User: The target is the SUKH-3 immunity protein of a toxin-antitoxin system from Actinomycetes.

Target sequence: MTTQDPRADVEGLLALPFPQEQEREGDRTSGPGYHVRVLRASRDFWDDPDAEVVEAAEAEIGAAFRGLAEALTARWGEPEQVDLTPYLHDEPFEPPLAEPSDQREPRGQDPVPEPIDLLCMLSSTMLLWRRPDEGRWVCLAVGQHDREFPIELLAAVGEAPIPRGPAS

Starting nanobody, numbered sequentially along the chain: EVQLVESGGGLVQPGGSLTLSCAASGSTRSKALLAWYRQAPGKKRELVAGINKLLLPDYMDSVKGRFTISRDNAKNSVYLQMNSLRAEDTAVYYCAAQVWVRRGVYLYWGQGTLVTVSS

This is the structural model for those sequences.
Amino acid sequence: MTTQDPRADVEGLLALPFPQEQEREGDRTSGPGYHVRVLRASRDFWDDPDAEVVEAAEAEIGAAFRGLAEALTARWGEPEQVDLTPYLHDEPFEPPLAEPSDQREPRGQDPVPEPIDLLCMLSSTMLLWRRPDEGRWVCLAVGQHDREFPIELLAAVGEAPIPRGPAS
Amino acid sequence: EVQLVESGGGLVQPGGSLTLSCAASGSTRSKALLAWYRQAPGKKRELVAGINKLLLPDYMDSVKGRFTISRDNAKNSVYLQMNSLRAEDTAVYYCAAQVWVRRGVYLYWGQGTLVTVSS
């Protein structure tokens, strides 16, 4: 195994400076205070395959996730398991159409910084390692945009502190 | 409310090209995915391509290599470059926004723009 060492990919991501503007390079997107990289992806499911095909893809990505998680745990210690569901909003931000007397601005927006704002829409959980010497955190997640899209092993880096989510 | 306005549809000969544009209004932070769907007469609406707010795209197999989706978060816009068009690409093309909230996913639609590839 030469150029596809996922541990080295994650360590490289952790070391990479954050750019001032969002930029994409291959399967990595970076921006102010974040990096996100797709480390591995399954096939897509546009052809609506049998459940066995989907389950095999899930098992493939799951095995890659577990192997990488074990390697990072050996290096950085036990991760936190983070529930991403609380970072989703309770309802859409858009107000309902209303008569003029009922027009209201939505109540204030609590920004969820990247990469969590995207990750919570792709996955329900992530494994998190805090890296205080770098002022950063690193995570792994298995995510998917929708059932027709590939299942993806994702790594991401963000800045400390992590926004507090509501209790699950 | 999210509003999505498509443009760029029209009549084109096979092998030709078109660019579809979609301007989205409202907050961009909740739009995890912007996508193009299409619906041919007598057929089910199908997803053509999607691109997330971190600019990672995906495509239906039949359009890979011919279509390119792109997204400009500053302009809150998504584009579909369609090259090497074929008769089977004839459809109404819809821009869509997918918004995830705790209760589930909401899918918002534009009005559609007609693409006709005439052989």

Every structure and binding outcome discussed here is computed rather than measured.

The first mutant is L55D/D58Q, in the binder's CDR2. Leu55 has a backbone hydrogen bond to target Arg24, and Asp58 rests against target Phe149 and Pro150. Is the pair harmful or helpful to the complex?

Reply: Harmful, the predictions say. The mutant cannot be placed reliably on the target, so contacts do not reveal which substitution is responsible. The starting design remains the current lead.

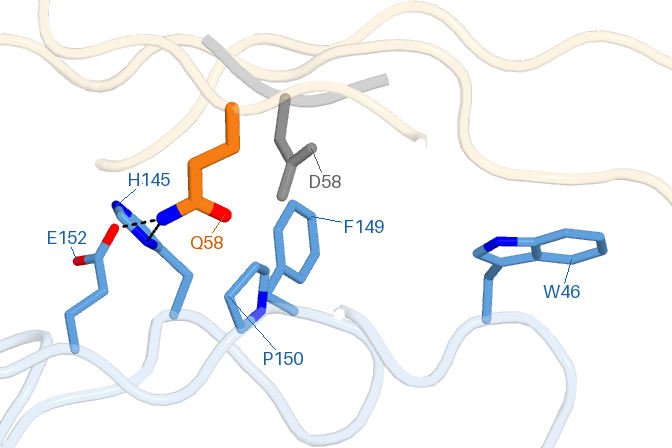
D58Q is shown with the old side chain gray, the new one orange, and target residues including Trp46, Phe149 and Pro150 blue. Dashes in these pictures mark polar contacts in a single prediction; the discussion ignores those that don't recur across predictions.

User: In CDR1, Arg29 grazes the target around His89. In CDR2, Lys53 forms salt bridges with target Glu114 and Asp117 and touches Gln22 and Leu118. Does R29K/K53V reduce affinity?

Reply: No, predicted affinity increases, and this becomes the current lead. Val53 sits against target Leu118, while Lys29 meets target Glu94 and makes a backbone hydrogen bond to His89. The binder shifts, and its Lys31 takes over both salt bridges. Valine may suit the nonpolar Leu118 better, though neither substitution is tested alone.

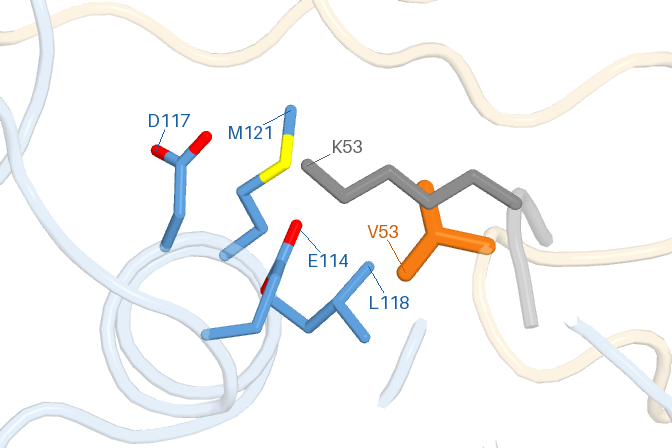
K53V is shown beside target Glu114, Asp117, Leu118 and Met121.

User: Gly50 in CDR2 brushes target Phe149, and Tyr106 in CDR3 leans on target Pro92. With G50S/Y106A, is binding tightened or loosened?

Reply: Greatly loosened in the model, with no dependable binding arrangement. Serine may crowd a tight spot, or the tyrosine ring may be missed.

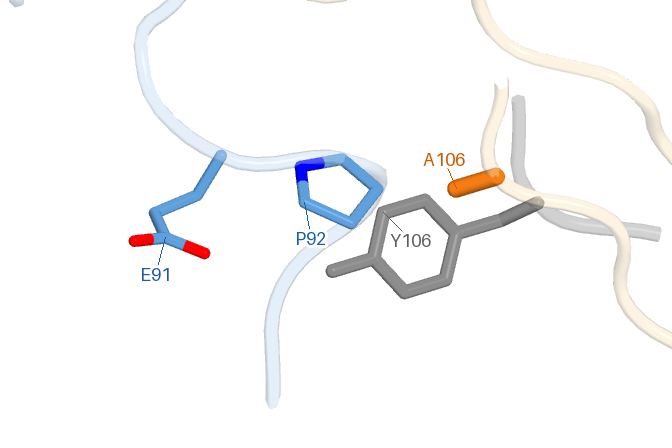
Y106A is shown near target Glu91 and Pro92.

User: Binder Leu54 nestles among target Thr29, Val36, Leu118 and Leu122, with a backbone hydrogen bond to Thr29. Could you say whether L54Y is favourable for binding?

Reply: It is predicted to be strongly unfavourable, and no convincing complex forms. Tyrosine's large ring and polar hydroxyl probably fit poorly in this mostly nonpolar pocket.

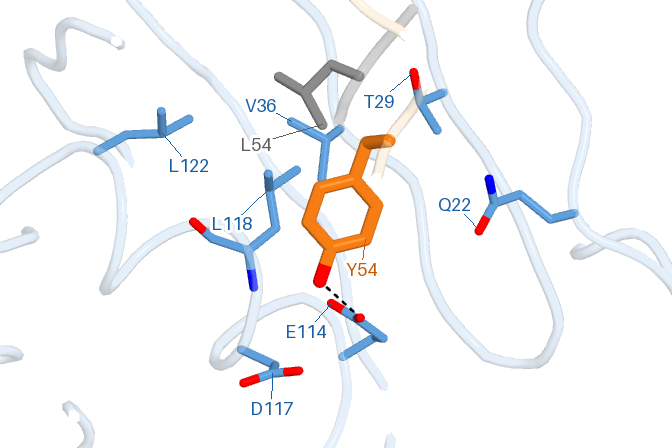
L54Y is shown among target Thr29, Val36, Leu118 and Leu122.

User: Binder Lys31 pairs with target Glu114 and Asp117, and binder Leu33 touches target His145 and Phe149. Binder Asp58 now hydrogen-bonds to target Trp46, near the like-charged Asp44. Is K31I/L33N/D58F harmful or helpful?

Reply: Very harmful, as modelled. With the binder's placement uncertain, no single substitution can be blamed. One possibility is that polar asparagine is a poor replacement for leucine against target Phe149.

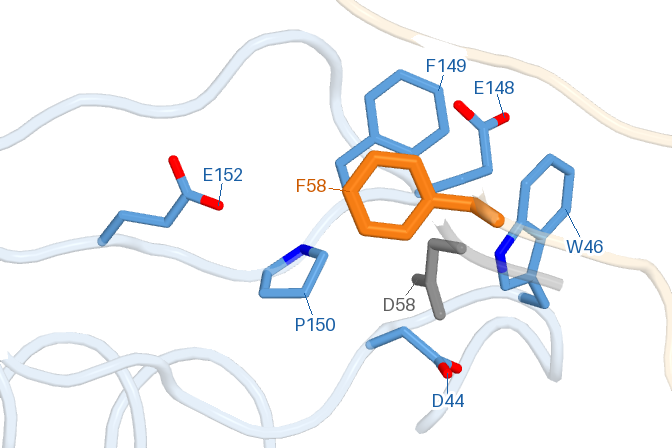
D58F is shown with target Asp44, Trp46 and Phe149.

User: L33Y/D58M/R102I changes two of those positions again, plus Arg102 in CDR3. That arginine hydrogen-bonds to the target backbone at Pro86, Leu88 and His89 and forms a salt bridge with Asp90. Does this mutant reduce affinity?

Reply: Yes, expected affinity falls sharply, and no reliable complex emerges. Isoleucine cannot supply arginine's charge or side-chain hydrogen bonds, a plausible cause, although the other substitutions may contribute.

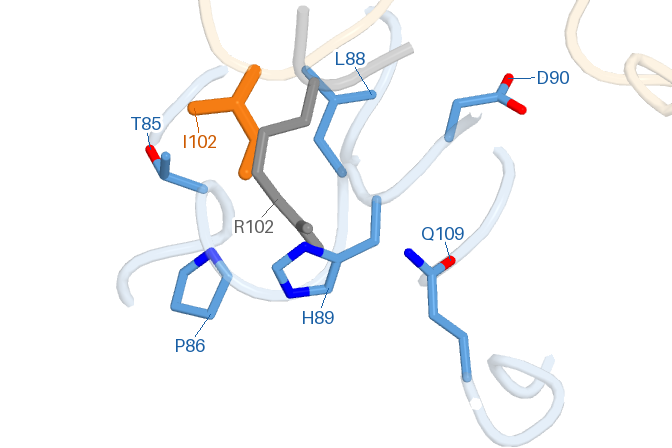
R102I is shown with target Pro86, Leu88, His89 and Asp90.

User: V99Y/R102F replaces the same arginine along with binder Val99, which lies against target Pro92. Is binding tightened or loosened?

Reply: Much loosened, by the look of the prediction, again without a trustworthy placement. Both mutants lacking Arg102 fare badly, which suggests that its polar contacts matter, though neither isolates it.

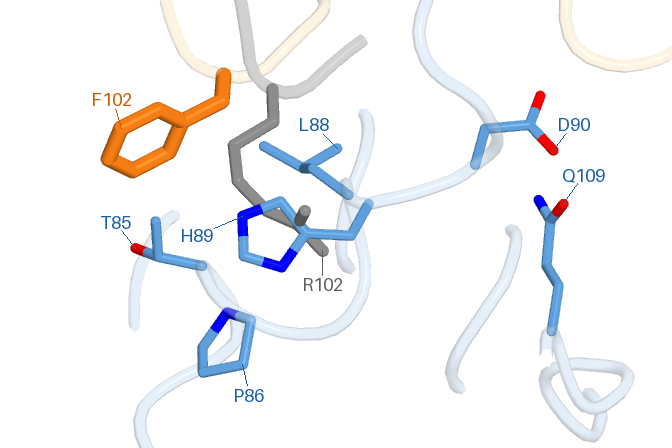
R102F is shown with target Thr85, Pro86, Leu88, His89 and Asp90.

User: Ser30 in CDR1 has no lasting target contact, while binder Leu54 occupies the nonpolar pocket. Is S30P/L54I a favourable change?

Reply: It is predicted to be neutral, so the current lead stays. Pro30 also finds no steady partner, and Ile54 keeps leucine's contacts. The pocket apparently accepts another aliphatic side chain of the same size.

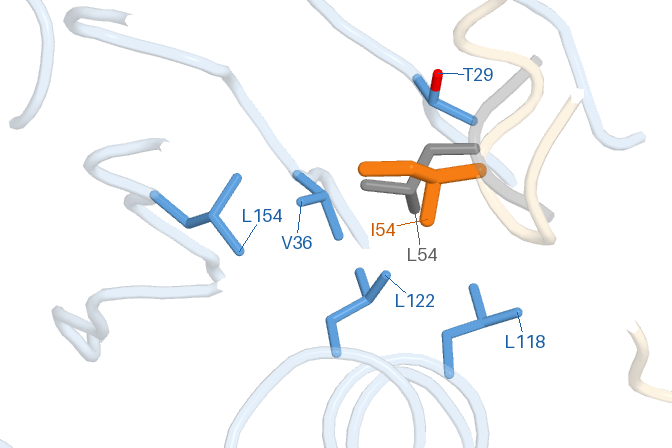
L54I is shown among target Thr29, Val36, Leu118 and Leu122.

User: Besides its salt bridges, binder Lys31 lies against target Leu118 and Met121. Is K31I alone harmful or helpful?

Reply: Helpful, by a large predicted margin, and it joins the current lead. Ile31 only skims target Met121, but binder Ala32 and Val53 now touch that methionine, and binder Trp100 reaches target Leu122. Removing lysine may let this nonpolar patch seat more closely, outweighing the lost salt bridges. The result also points to L33N, D58F or both as the trouble in K31I/L33N/D58F.

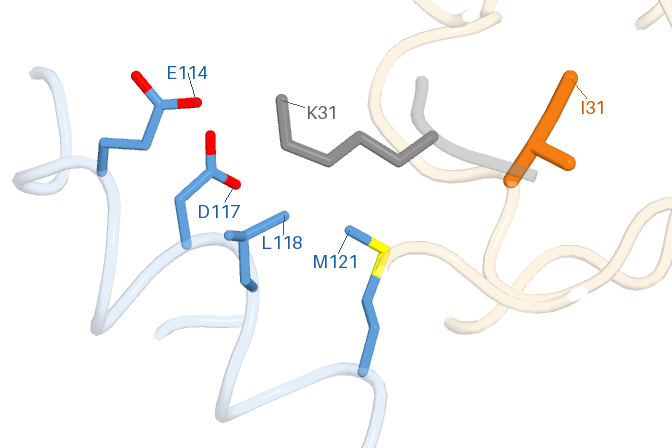
K31I is shown beside target Glu114, Asp117, Leu118 and Met121.

User: Binder Gly26 has no steady contact, Gly50 grazes target Phe149, and Trp100 in CDR3 covers target Cys120, Met121 and Leu122. Does G26E/G50P/W100D reduce affinity?

Reply: Yes, computed affinity drops steeply. Glu26 meets target Phe93 and Pro50 meets target Trp46 and Phe149, but Asp100 scarcely reaches target Leu88 and Met121. Binder Tyr59 also loses its backbone hydrogen bond to target Trp46. Swapping a broad ring for a small charged group on a nonpolar surface is probably part of the cost.

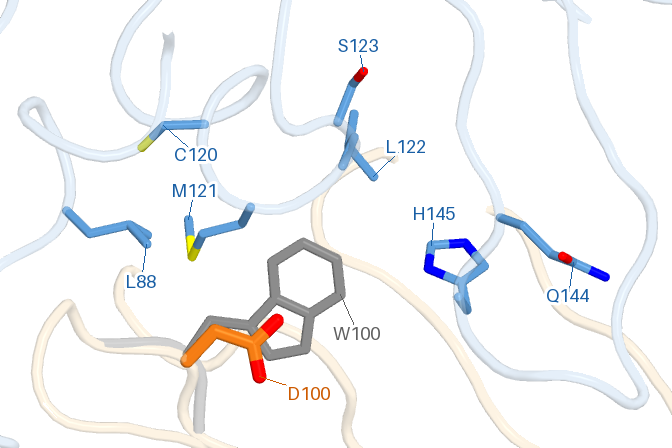
W100D is shown with target Leu88, Cys120, Met121 and Leu122.

User: Binder Ile31 skims target Met121, Leu56 rests on target Arg24, and Asp58 touches target Trp46 and Phe149, close to Asp44. With I31F/L56R/D58N, is binding tightened or loosened?

Reply: Tightened, according to the model, and all three enter the current lead. Arg56 forms salt bridges with target Asp27 and Glu152 and touches Val38, despite the nearby positive Arg24. Asn58 keeps the contact with target Phe149, giving up both the hydrogen bond to Trp46 and the repulsion from Asp44. Phe31 hardly engages the target, so better charge matching is the likeliest explanation, though the effects cannot be separated.

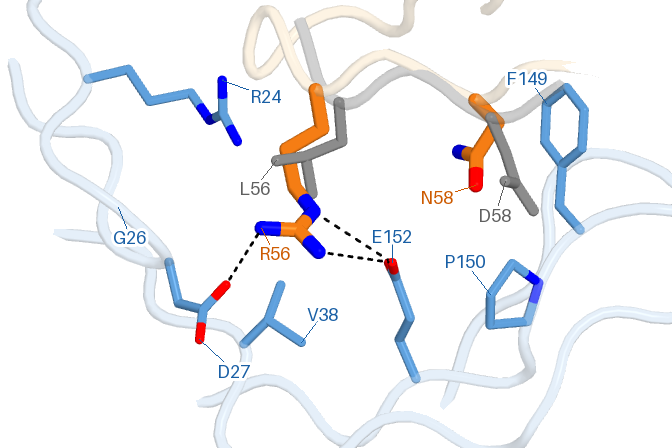
L56R and D58N are shown with target Arg24, Asp27, Val38, Phe149 and Glu152.

User: Binder Asn58 touches target Phe149, Trp100 now spans target Leu88, Met121, Leu122 and His145, and Arg103 brushes target Glu91. Could you say whether N58D/W100K/R103S is favourable?

Reply: Unfavourable, as predicted. Lys100 hydrogen-bonds to the backbone of target Met121 but lacks the contacts with Leu122 and His145. Asp58 again sits near target Asp44, and Ser103 has no steady partner. Reduced nonpolar coverage and renewed repulsion may both contribute.

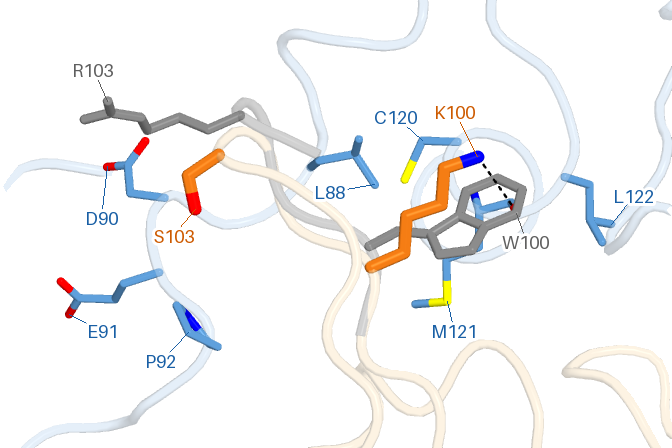
W100K and R103S are shown with target Leu88, Glu91, Met121 and Leu122.

User: Val101 in CDR3 makes only glancing contact with target Leu88, His89 and Glu91. Is V101L harmful or helpful?

Reply: Neither; the prediction is roughly neutral, and valine stays. Leu101 lies along the target loop from His89 to Pro92, but binder Gln98 loses a hydrogen bond to target Asp146, and binder Tyr106 leaves Pro92. Gains and losses may cancel.

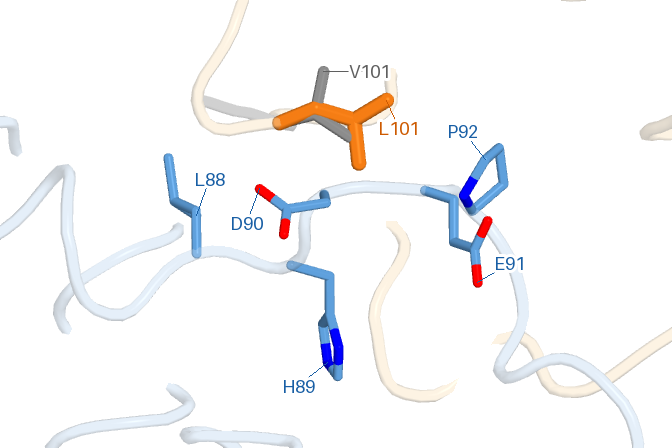
V101L is shown along target Leu88 through Pro92.

User: Binder Leu54 still sits against target Thr29, Val36 and Leu122. Does L54E reduce affinity?

Reply: Yes, predicted affinity decreases greatly, and the binder finds no assured position. Burying a negative charge in this nonpolar pocket is probably too costly.

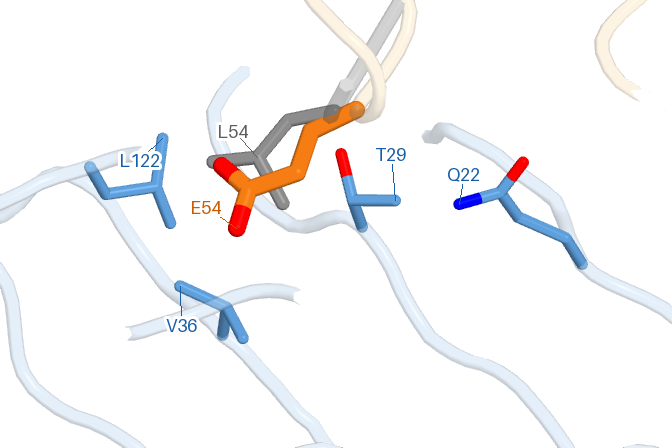
L54E is laid onto the current lead's pose, beside target Gln22, Thr29, Val36 and Leu122.

User: Gly26 in CDR1 has no consistent contact with the target. With G26A, is binding tightened or loosened?

Reply: Seemingly neither, in the model. Alanine has no consistent contact either, which probably explains the result, and the current lead is unchanged.

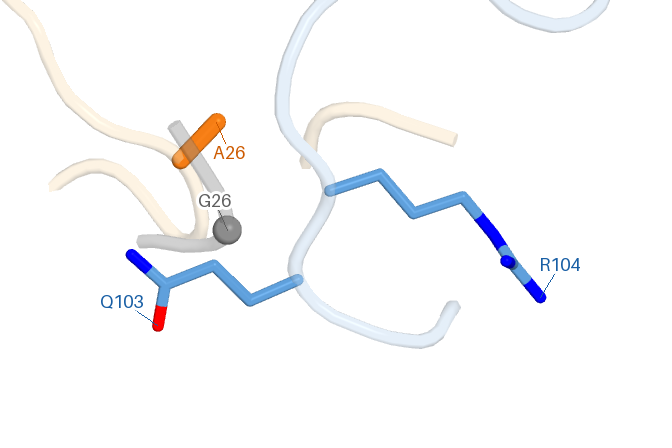
G26A is shown with target Gln103 and Arg104.

User: Binder Ser30 now grazes target His89 and Met121. In CDR3, Tyr106 rests on target Pro92, and Tyr108 has no steady partner. Is S30Y/Y106F/Y108V favourable for binding?

Reply: Neutral by prediction, so it is not carried forward. Tyr30 meets target His89 and Val108 meets target Phe93, while Phe106 loses its hold on Pro92. As with V101L, rearranging contacts along this loop brings no clear benefit.

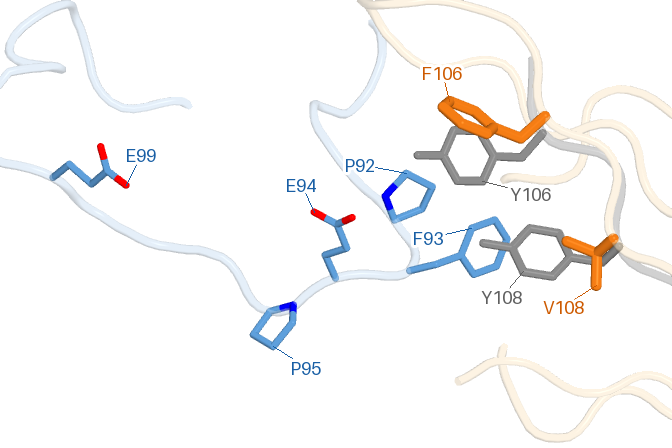
Y106F and Y108V are shown near target Pro92, Phe93, Glu94 and Pro95.

User: Which design ranks best overall?

Reply: The current lead, which carries R29K/K31F/K53V/L56R/D58N relative to the start. It is predicted to bind far better than the starting nanobody, with a confidently modelled interface.

Its sequence: EVQLVESGGGLVQPGGSLTLSCAASGSTKSFALLAWYRQAPGKKRELVAGINVLLRPNYMDSVKGRFTISRDNAKNSVYLQMNSLRAEDTAVYYCAAQVWVRRGVYLYWGQGTLVTVSS

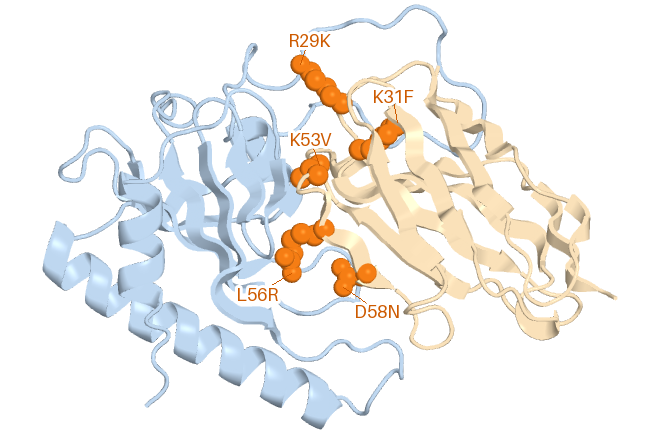
The whole final complex is shown with the target pale blue, the binder pale orange, and side chains that differ from the start as orange spheres.

User: What does this target want from a binder?

Reply: The predictions favour nonpolar coverage of target Leu118, Met121 and Leu122. That means leucine or isoleucine at binder position 54 and, judging from combined substitutions, valine at 53 and tryptophan at 100. The clearest single gain comes from replacing binder Lys31 with isoleucine, despite the lost salt bridges, and phenylalanine also appears acceptable there.

Around that patch, they favour matched charges: binder Arg56 near target Asp27 and Glu152, neutral Asn58 near target Asp44, and Arg102 holding target Asp90 and the adjacent backbone. Binder Leu33 and Gly50, beside target Phe149, seem worth keeping. All of these preferences are inferred from mutants with several substitutions.

The predictions argue against tyrosine or glutamate at 54 and, less directly, against a charged residue at 100 or a nonpolar one at 102. Adding contacts along the target's His89 to Phe93 loop offers little expected gain.